Biochemist: An arginine stands on the β-sheet of this target, a bacterial YchJ-like middle NTF2-like domain-containing protein, and a 92-residue minibinder reaches it with two aspartates. Here are the sequences.
Target: MTVSLCPCLSNKTYQTCCKPFHDGVAFPKTAIELMRSRYSAYVLQLTDYLVLSTHPDKQNRGLKESILQSMKDTQWINLKILKSSLGLEIDKIGKVEFQADYINSNNHETLHEISRFKRHKSNWVYYDGIIMNNP
Starting binder: MSREEILRLLREAAREAREEGASREEFNRRLAELLERYKRRFIPREEGVSEEEYARRYADAVRGLLFDAIDDLLDAAGDLRGRFGFPPYYFG

Here is the predicted structure of the unmutated complex.
């Protein structure tokens, strides 16, 4: 029987990788773990997890609707972490540069983002980022 | 052109965008324009380097530059108004 791999492409099973985070019974210990858990949440359309894992300062009105809109007609197909700085278990801030490939309306596209992560009440959360897209 | 000089220009562009109330889309456009304007001065084209290799060198340099400056850029842009969050694929 084939064991279901986590959508975050960690090569772990979903049950041992991101599911505990999505279920709220465990919390990512590093910024990269958080980032992967948010990627798998986009794949699985777990909108509430994406809101809750965003820093309260950035949970403005309309965030949930913005997330829902970004999931519409989007199929995520790959994730590649290019670089990280800090974001370890001992750190309070972290930066991760990544690329996420997706299909939208039969077009293959790439999201390239440098994201900042911070701790809120001891847990890693997404803060903001710069999207780097070439025209 | 030195790495610190281009960083100063990027920080200044971010400050000006904030003062003018620019959207994050306009901020990103100004950043891209500035990097393109100074491309060959920051990463000189060397003889014998293929277009593909030069593009890789330039992309690597830009990634490193933005990675190092992200705090300055986003802190300056953090209060920018407009339709931020509208690229369909905010990850974090």
């Amino acid at each position: 029987m084939t064991v279901s791999l986590c959508p975050c492409l960690s090569n772990k099973t979903y049950q041992t990788c991101c599911k505990p985070f999505h279920d709220g019974v465990a919390f990512p210990k590093t910024a990269i773990e958080l980032m992967r858990s948010r990627y798998s949440a986009y794949v699985l359309q777990l909108t509430d997890y994406l809101v809750l894992s965003t820093h309260p300062d950035k949970q403005n009105r309309g965030l949930k609707e913005s997330i829902l809109q970004s999931m519409k007609d989007t199929q995520w197909i790959n994730l590649k972490i290019l670089k990280s700085s800090l974001g370890l278990e001992i750190d309070k801030i972290g930066k991760v540069e990544f690329q996420a490939d997706y299909i939208n309306s039969n077009n293959h596209e790439t999201l390239h983002e440098i994201s900042r992560f911070k701790r809120h009440k001891s847990n890693w959360v997404y803060y903001d980022g710069i999207i780097m897209n070439n025209p | 052109m030195s790495r610190e000089e281009i960083l100063r220009l990027l920080r200044e562009a971010a400050r000006e965008a904030r003062e003018e109330g620019a959207s994050r889309e306009e901020f990103n456009r100004r950043l891209a324009e500035l990097l393109e304007r100074y491309k060959r001065r920051f990463i000189p084209r060397e003889e014998g380097v293929s277009e593909e290799e030069y593009a890789r060198r330039y992309a690597d340099a830009v990634r490193g530059l933005l990675f190092d400056a992200i705090d300055d850029l986003l802190d300056a842009a953090g209060d920018l108004r407009g339709r931020f969050g509208f690229p369909p694929y905010y990850f974090g």
The arginine is the target's Arg116, and the aspartates are the binder's Asp71 and Asp75, on helix 3. Nearby, the binder's Phe67 lies on the sheet, and its C-terminal loop places Phe91 by the target's Trp76. How far can we trust what follows?

Structural biologist: Everything here is computed, structures and outcomes alike: a model scores each interface, and nothing has been measured. Whether any of these designs really binds is unknown.

Biochemist: Start with F67Y, mid-helix 3, and D79N, in the loop after it. Does this pair make a weaker binder of the target?

Structural biologist: No, a much stronger one is predicted. Phe67 lies against the target's Lys83, Ser84, Ser85, Lys95, Glu97 and Ile114. Tyr67 keeps nearly all of that and adds hydrogen bonds to Ser85, probably because its hydroxyl gives the serine a polar partner. Asn79 hydrogen-bonds to the target's Lys58, where Asp79 had no steady contact. The pose also shifts, so the credit is shared. Tyr67 and Asn79 enter the running best.

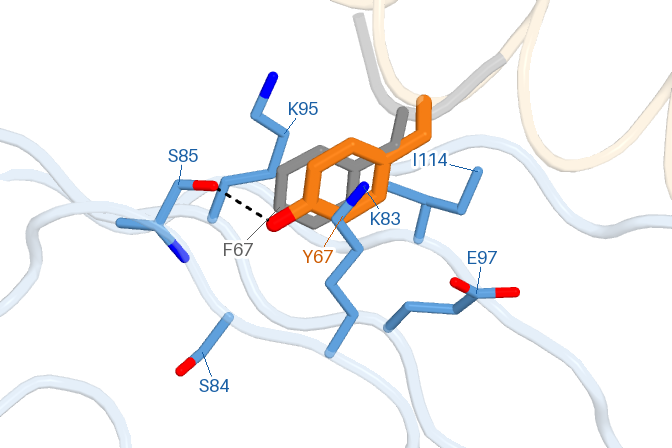
Close-up of F67Y, with the old side chain in gray, the new one in orange and the target's Lys83, Ser84, Ser85, Lys95, Glu97 and Ile114 in blue. In every panel, a dashed line is a polar contact in that particular model; the discussion ignores those that don't recur across predictions.

Biochemist: Next, L66V and D68L, both on helix 3. Do they do anything to binding at all?

Structural biologist: Yes, they are predicted to weaken it. Leu66 rests on the target's Met132, and Val66 touches Ile114 and Ile130 as well, so the contacts there don't explain the drop. Residue 68 only grazes the target's Lys95 before and after. Losing Asp68's negative charge near that lysine may matter. The running best stays.

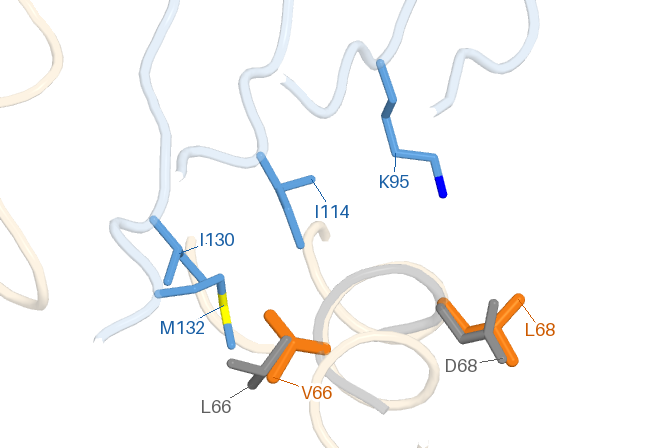
Close-up of L66V and D68L, with the target's Lys95, Ile114, Ile130 and Met132.

Biochemist: L66V again, now with R83L in the C-terminal loop. Does this mutant bind more tightly than the running best?

Structural biologist: No, less tightly, by the model's estimate. Val66 makes the same three contacts as before. Arg83 brushes the target's Ser66, while Leu83 brushes Ile131 instead. Elsewhere, Asn79 loses its hydrogen bond to Lys58, which may be part of the cost. Neither mutation is kept.

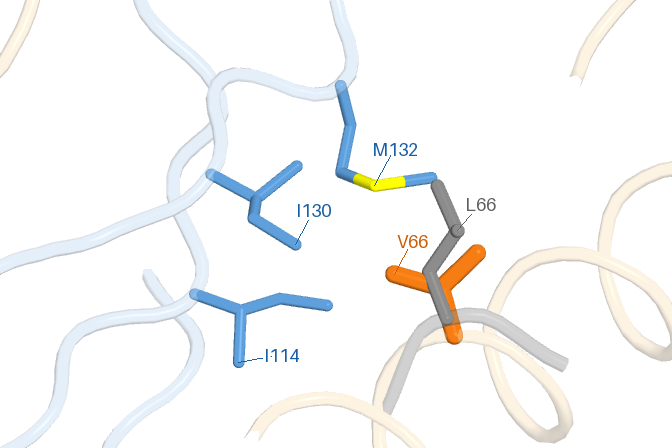
Close-up of L66V, with the target's Ile114, Ile130 and Met132.

Biochemist: Is binding preserved, improved or reduced following L74V, late in helix 3, and L80A, in the loop beyond?

Structural biologist: Reduced, and by a large predicted margin. Leu74 covers the target's Arg116, Asp128, Gly129 and Ile130, whereas Leu80 has no steady contact. The model can't place this mutant reliably, so there are no new contacts to read. Valine's smaller side chain may cover that patch less well, but the pair isn't separated. The running best is unchanged.

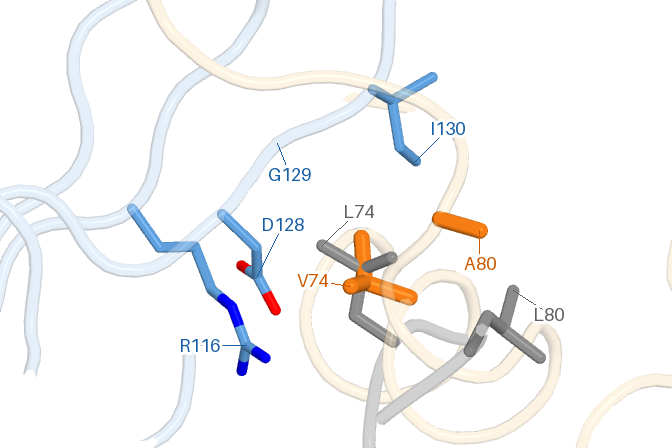
Close-up of L74V and L80A, with the target's Arg116, Asp128, Gly129 and Ile130.

Biochemist: Quick question: do Y67E and I70W, one turn apart on helix 3, make the binder bind better?

Structural biologist: No, it is predicted to bind far worse, again without a trustworthy pose. Tyr67 brings its ring and the Ser85 hydrogen bonds, and Ile70 sits against the target's Lys95, Ile114, Arg116 and Ile130. Glutamate has no aromatic ring to lay on the sheet, a plausible part of the loss. Tyr67 and Ile70 remain.

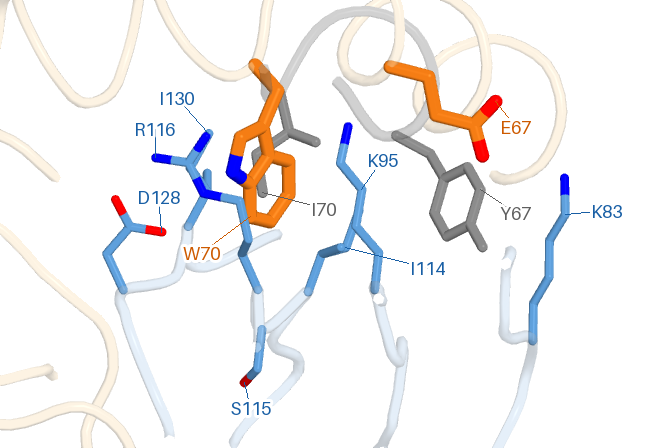
Close-up of I70W and Y67E, with the target's Lys83, Lys95, Ile114, Ser115, Arg116, Asp128 and Ile130.

Biochemist: Now the C-terminal tail, with Y90K and G92A. Does that make a weaker binder?

Structural biologist: Yes, weaker, according to the prediction. The direct contacts are slim: Tyr90 grazes the target's Leu111 and Lys90 grazes Asn134, while Gly92 has no steady contact and Ala92 just meets Asn133. The pose shifts too. Swapping an aromatic ring for a charged chain may hurt, though these contacts are too thin to settle it. Both mutations are dropped.

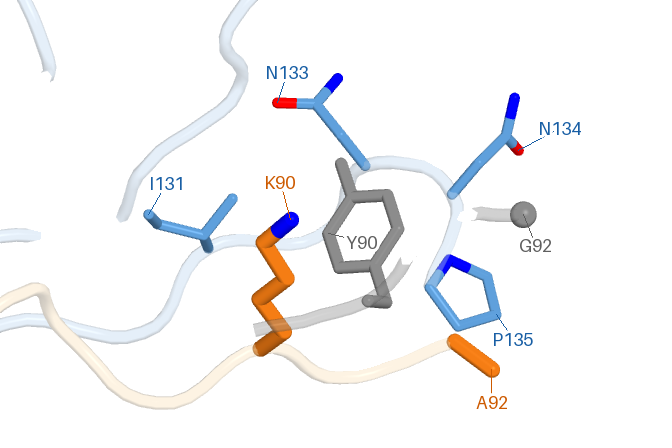
Close-up of Y90K and G92A, the old binder laid onto the new pose, with the target's Ile131, Asn133, Asn134 and Pro135.

Biochemist: Do A32L, on helix 2, and F84K, in the C-terminal loop, do anything to binding?

Structural biologist: Yes, they are predicted to strengthen it. Ala32 has no steady contact, while Leu32 reaches the target's Met132 and Asn134, probably because it is a larger hydrophobic side chain. Residue 84 touches nothing steadily either way. The side chain of the binder's Asn28 also gains a hydrogen bond to the backbone of Ile131. Leu32 and Lys84 join the running best.

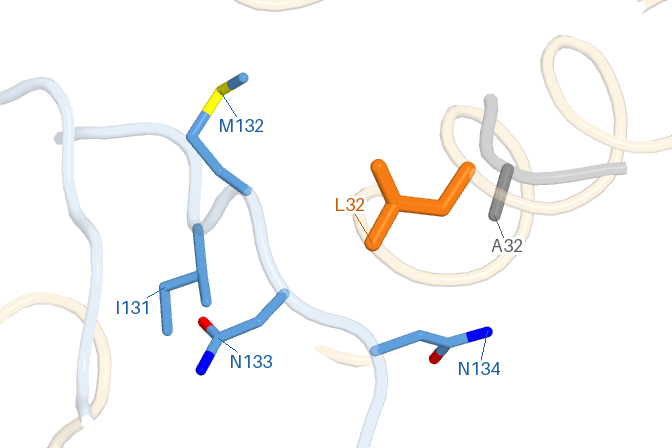
Close-up of A32L, with the target's Ile131, Met132, Asn133 and Asn134.

Biochemist: Three together: Y67M on helix 3, G78W just past it, and Y90R in the tail. Does the mutant bind more tightly than the running best?

Structural biologist: No, far less tightly, the model predicts, and with no dependable pose. In the running best, Tyr67 holds Ser85, Gly78 grazes Lys58, and Tyr90 now lies against the target's Gly129, Ile130 and Ile131. Methionine has no hydroxyl to offer Ser85, which may contribute, but the three can't be told apart. None is kept.

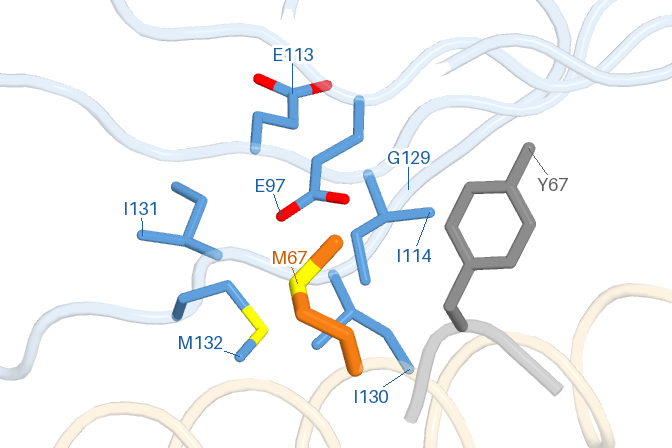
Close-up of Y67M, the mutant laid onto the earlier design's pose, with the target's Glu97, Glu113, Ile114, Gly129, Ile130, Ile131 and Met132.

Biochemist: Back to Arg116: D71Q and D75T, plus F91M in the tail. Is binding preserved, improved or reduced?

Structural biologist: Reduced, with a large predicted loss and no reliable pose. Asp71 and Asp75 both form salt bridges with Arg116, and neither neutral replacement can. That is a likely contributor, but Phe91 changes too. It touches the target's Tyr39, Tyr42, Phe98 and Leu111, and its backbone hydrogen-bonds to Arg38 and Glu113. All three original residues stay.

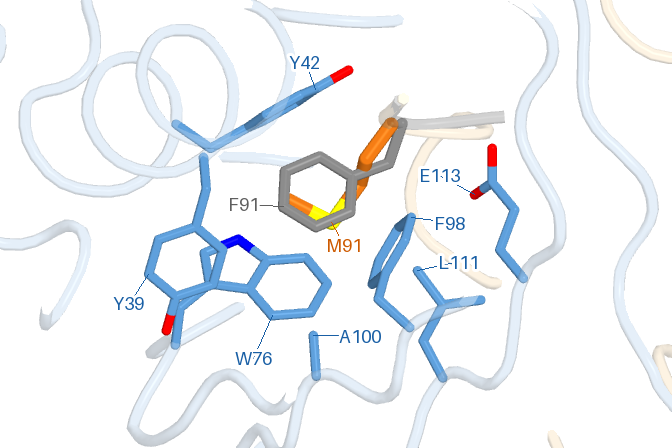
Close-up of F91M, with the target's Tyr39, Tyr42, Trp76, Phe98, Ala100, Leu111 and Glu113.

Biochemist: Quick question: do L32A and N79D, which restore the starting residues at both positions, make it bind better?

Structural biologist: No, much worse, on the prediction. Ala32 loses Met132 and Asn134, and Asp79 loses Lys58. Asn28's hydrogen bond to Ile131, Tyr90's contact with Ile131 and Phe91's backbone bond to Glu113 go as well, as the pose shifts. Alanine is probably too small to reach the target from helix 2. Leu32 and Asn79 stay.

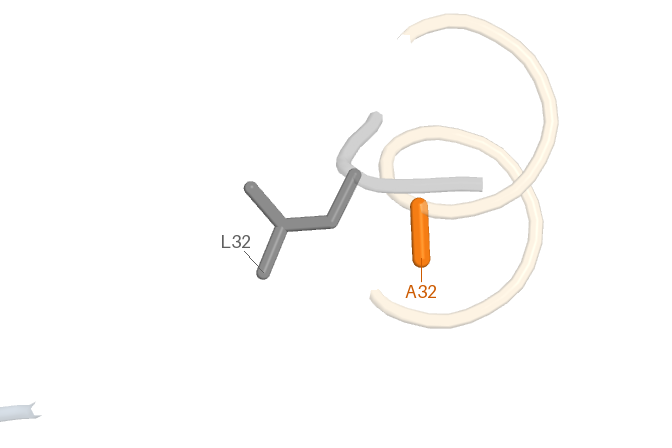
Close-up of L32A, the old binder laid onto the new pose, with no target residue near enough to be drawn.

Biochemist: What about R24D on helix 2 with Y67F on helix 3? A weaker binder?

Structural biologist: Yes, much weaker by prediction. Arg24 hydrogen-bonds to the target's Tyr126, and Asp24 finds no steady partner. Phe67 still covers the same stretch of sheet but, lacking the hydroxyl, loses the Ser85 hydrogen bonds, a likely part of the cost. Asn28 and Leu32 also lose contacts with the target's Ile131, Met132 and Asn134. The running best stands.

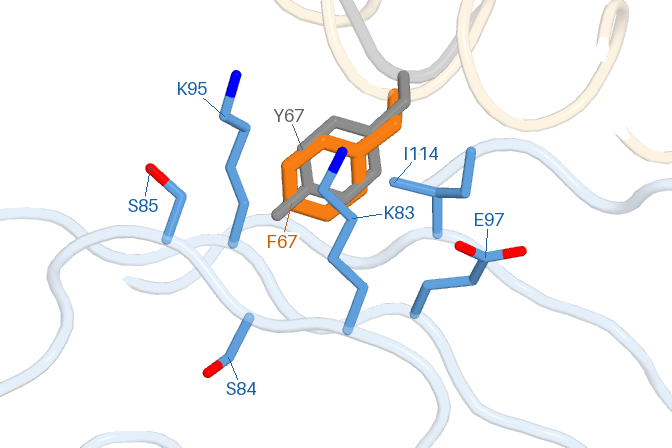
Close-up of Y67F, with the target's Lys83, Ser84, Ser85, Lys95, Glu97 and Ile114.

Biochemist: Y67D comes with two loop mutations, P88Q and Y89F. Any effect on binding?

Structural biologist: Yes, a severe weakening is predicted, and the pose can't be trusted. Before the change, Pro88 touches the target's Ser70 and Tyr89 touches Leu111, while Tyr67 makes its usual contacts. Aspartate is small and has no ring to cover the sheet, which may explain some of the loss. The trio is set aside.

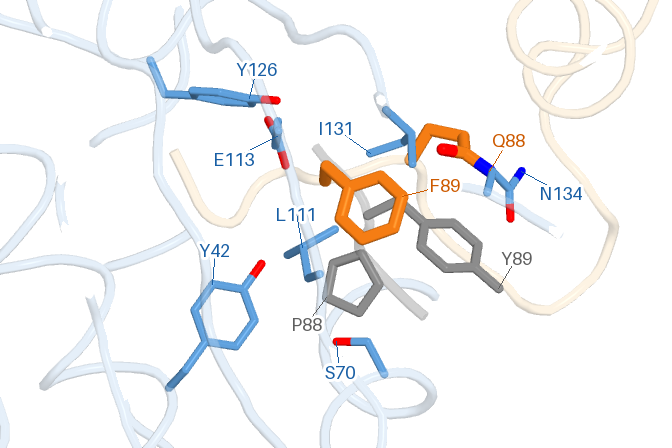
Close-up of Y89F and P88Q, with the target's Tyr42, Ser70, Leu111, Glu113, Tyr126, Ile131 and Asn134.

Biochemist: Then R24Y on helix 2, L66M on helix 3 and R83N in the loop. Does this mutant bind more tightly than the running best?

Structural biologist: Yes, more tightly, the model predicts. Tyr24 trades Tyr126 for a hydrogen bond to Lys58 and contact with Asp128. Met66 keeps Met132 and adds Ile130, and Asn83's backbone hydrogen-bonds to the target's Ser66. Asp71 gains a salt bridge with Lys95, though Tyr90 leaves Ile131. The added contacts plausibly help, but no single mutation earns the credit. All three enter the running best.

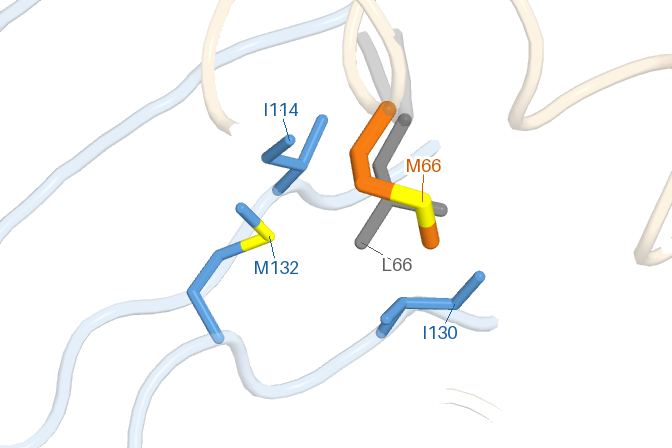
Close-up of L66M, with the target's Ile114, Ile130 and Met132.

Biochemist: Is binding preserved, improved or reduced following Y24K and L32A on helix 2, with P88K in the loop?

Structural biologist: Reduced, by a wide predicted margin. Tyr24 loses Lys58 and Asp128, Leu32 loses Met132, Asn133 and Asn134, and Pro88 loses Tyr42 and Ser70. None of the replacements makes a steady contact. Asn28 also lets go of Ile130 and Ile131 as the pose shifts. Lys24 would share its positive charge with Lys58, one possible factor. The running best keeps its residues.

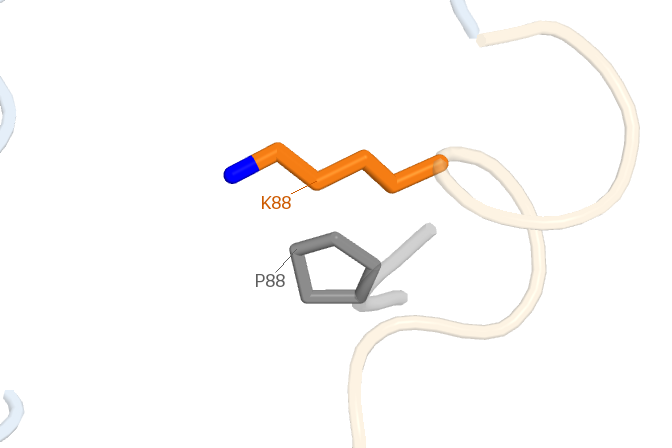
Close-up of P88K, the old binder laid onto the new pose, with no target residue near enough to be drawn.

Biochemist: Quick question: do F86M and F91L, both in the C-terminal loop, make it bind better?

Structural biologist: No, predicted binding stays about the same. Phe86 touches the target's Ser70, while Met86 moves to Asp128. Leu91 keeps Tyr39, Tyr42, Trp76, Phe98 and Leu111, along with the backbone bond to Arg38, and adds one to Glu113. Leucine is hydrophobic too, which may be why it serves there. With no gain, the running best isn't replaced.

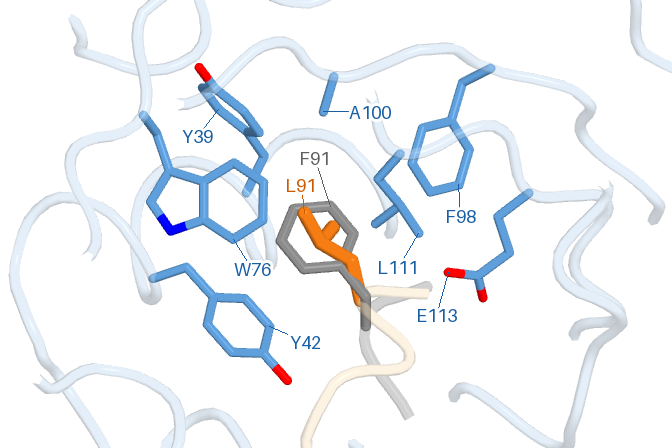
Close-up of F91L, with the target's Tyr39, Tyr42, Trp76, Phe98, Ala100, Leu111 and Glu113.

Biochemist: N28L on helix 2, L74E on helix 3 and F86Q in the loop: a weaker binder?

Structural biologist: Yes, far weaker by prediction, with no dependable pose. Asn28 touches Ile130 and Ile131 and hydrogen-bonds to the latter's backbone. Leu74 covers Arg116, Asp128, Gly129 and Ile130, and Phe86 meets Ser70. Glu74 would put a negative charge near Asp128, a possible penalty, but the three changes remain entangled. None is adopted.

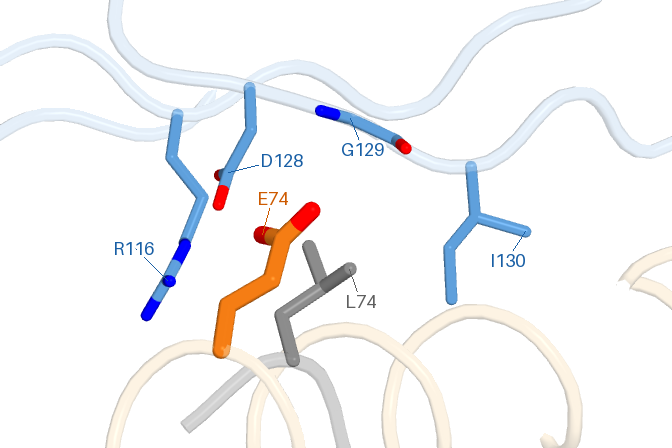
Close-up of L74E, the mutant laid onto the earlier design's pose, with the target's Arg116, Asp128, Gly129 and Ile130.

Biochemist: And F86L with G92P at the very end of the chain. Do they do anything to binding?

Structural biologist: Not really; the prediction is neutral. Leu86 leaves Ser70 and only skims the target's Tyr42, Leu63 and Ile67. Gly92 makes slight contacts with several residues, and Pro92 makes none that last. Tyr24 swaps Lys58 for the backbone of Gly129, Asn83 gains a hydrogen bond to Ser66, and Asn28 loses Ile130. Gains and losses may roughly cancel. The running best stays.

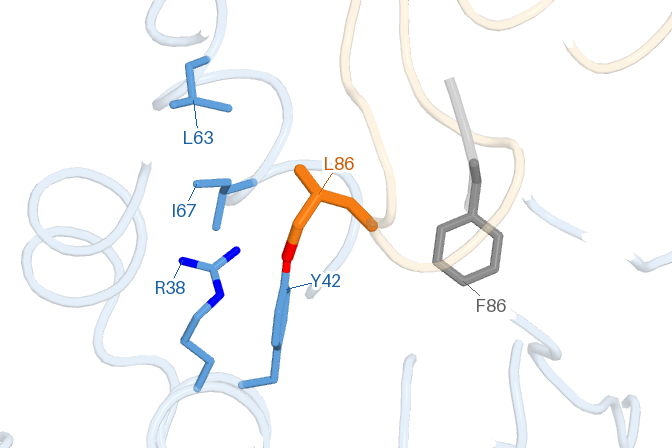
Close-up of F86L, the old binder laid onto the new pose, with the target's Arg38, Tyr42, Leu63 and Ile67.

Biochemist: So which design ends up on top?

Structural biologist: The mutant that brought in Tyr24, Met66 and Asn83, on top of Tyr67, Asn79, Leu32 and Lys84. It is predicted to bind far more strongly than the start.
Final binder: MSREEILRLLREAAREAREEGASYEEFNRRLLELLERYKRRFIPREEGVSEEEYARRYADAVRGLMYDAIDDLLDAAGNLRGNKGFPPYYFG

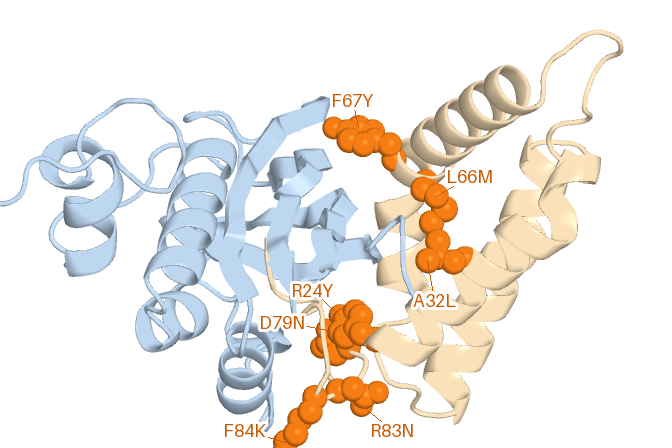
The whole final complex, target in pale blue and binder in pale orange, with the side chains that differ from the start as orange spheres.

Biochemist: What does this target want from a binder?

Structural biologist: The predictions favor a tyrosine at 67, with a ring for the sheet and a hydroxyl for Ser85. Glutamate, methionine, phenylalanine and aspartate all appear there in losing mutants, though always with other mutations. Beside it, they favor hydrophobic side chains: Ile70, Leu74 and, at 66, methionine over valine. Asp71 and Asp75 suit Arg116, but they were only tested together, alongside F91M.

Biochemist: And away from helix 3?

Structural biologist: On helix 2, the predictions favor Leu32 over alanine for reaching Met132, Asn28 for Ile131, and Tyr24 near Lys58 and Asp128. Asn79 also suits Lys58. In the tail, position 91 wants a hydrophobic side chain among Tyr39, Tyr42, Trp76, Phe98 and Leu111. Leucine holds level there, while methionine's case is clouded by its partners. Position 86 looks tolerant of methionine or leucine.

Biochemist: What should be avoided?

Structural biologist: Charge in place of Tyr67 or Leu74, neutral residues facing Arg116, a small residue at 32, and lysine or arginine at 90. Each of those was tested only in combination, so treat them as the model's leanings, not proven rules.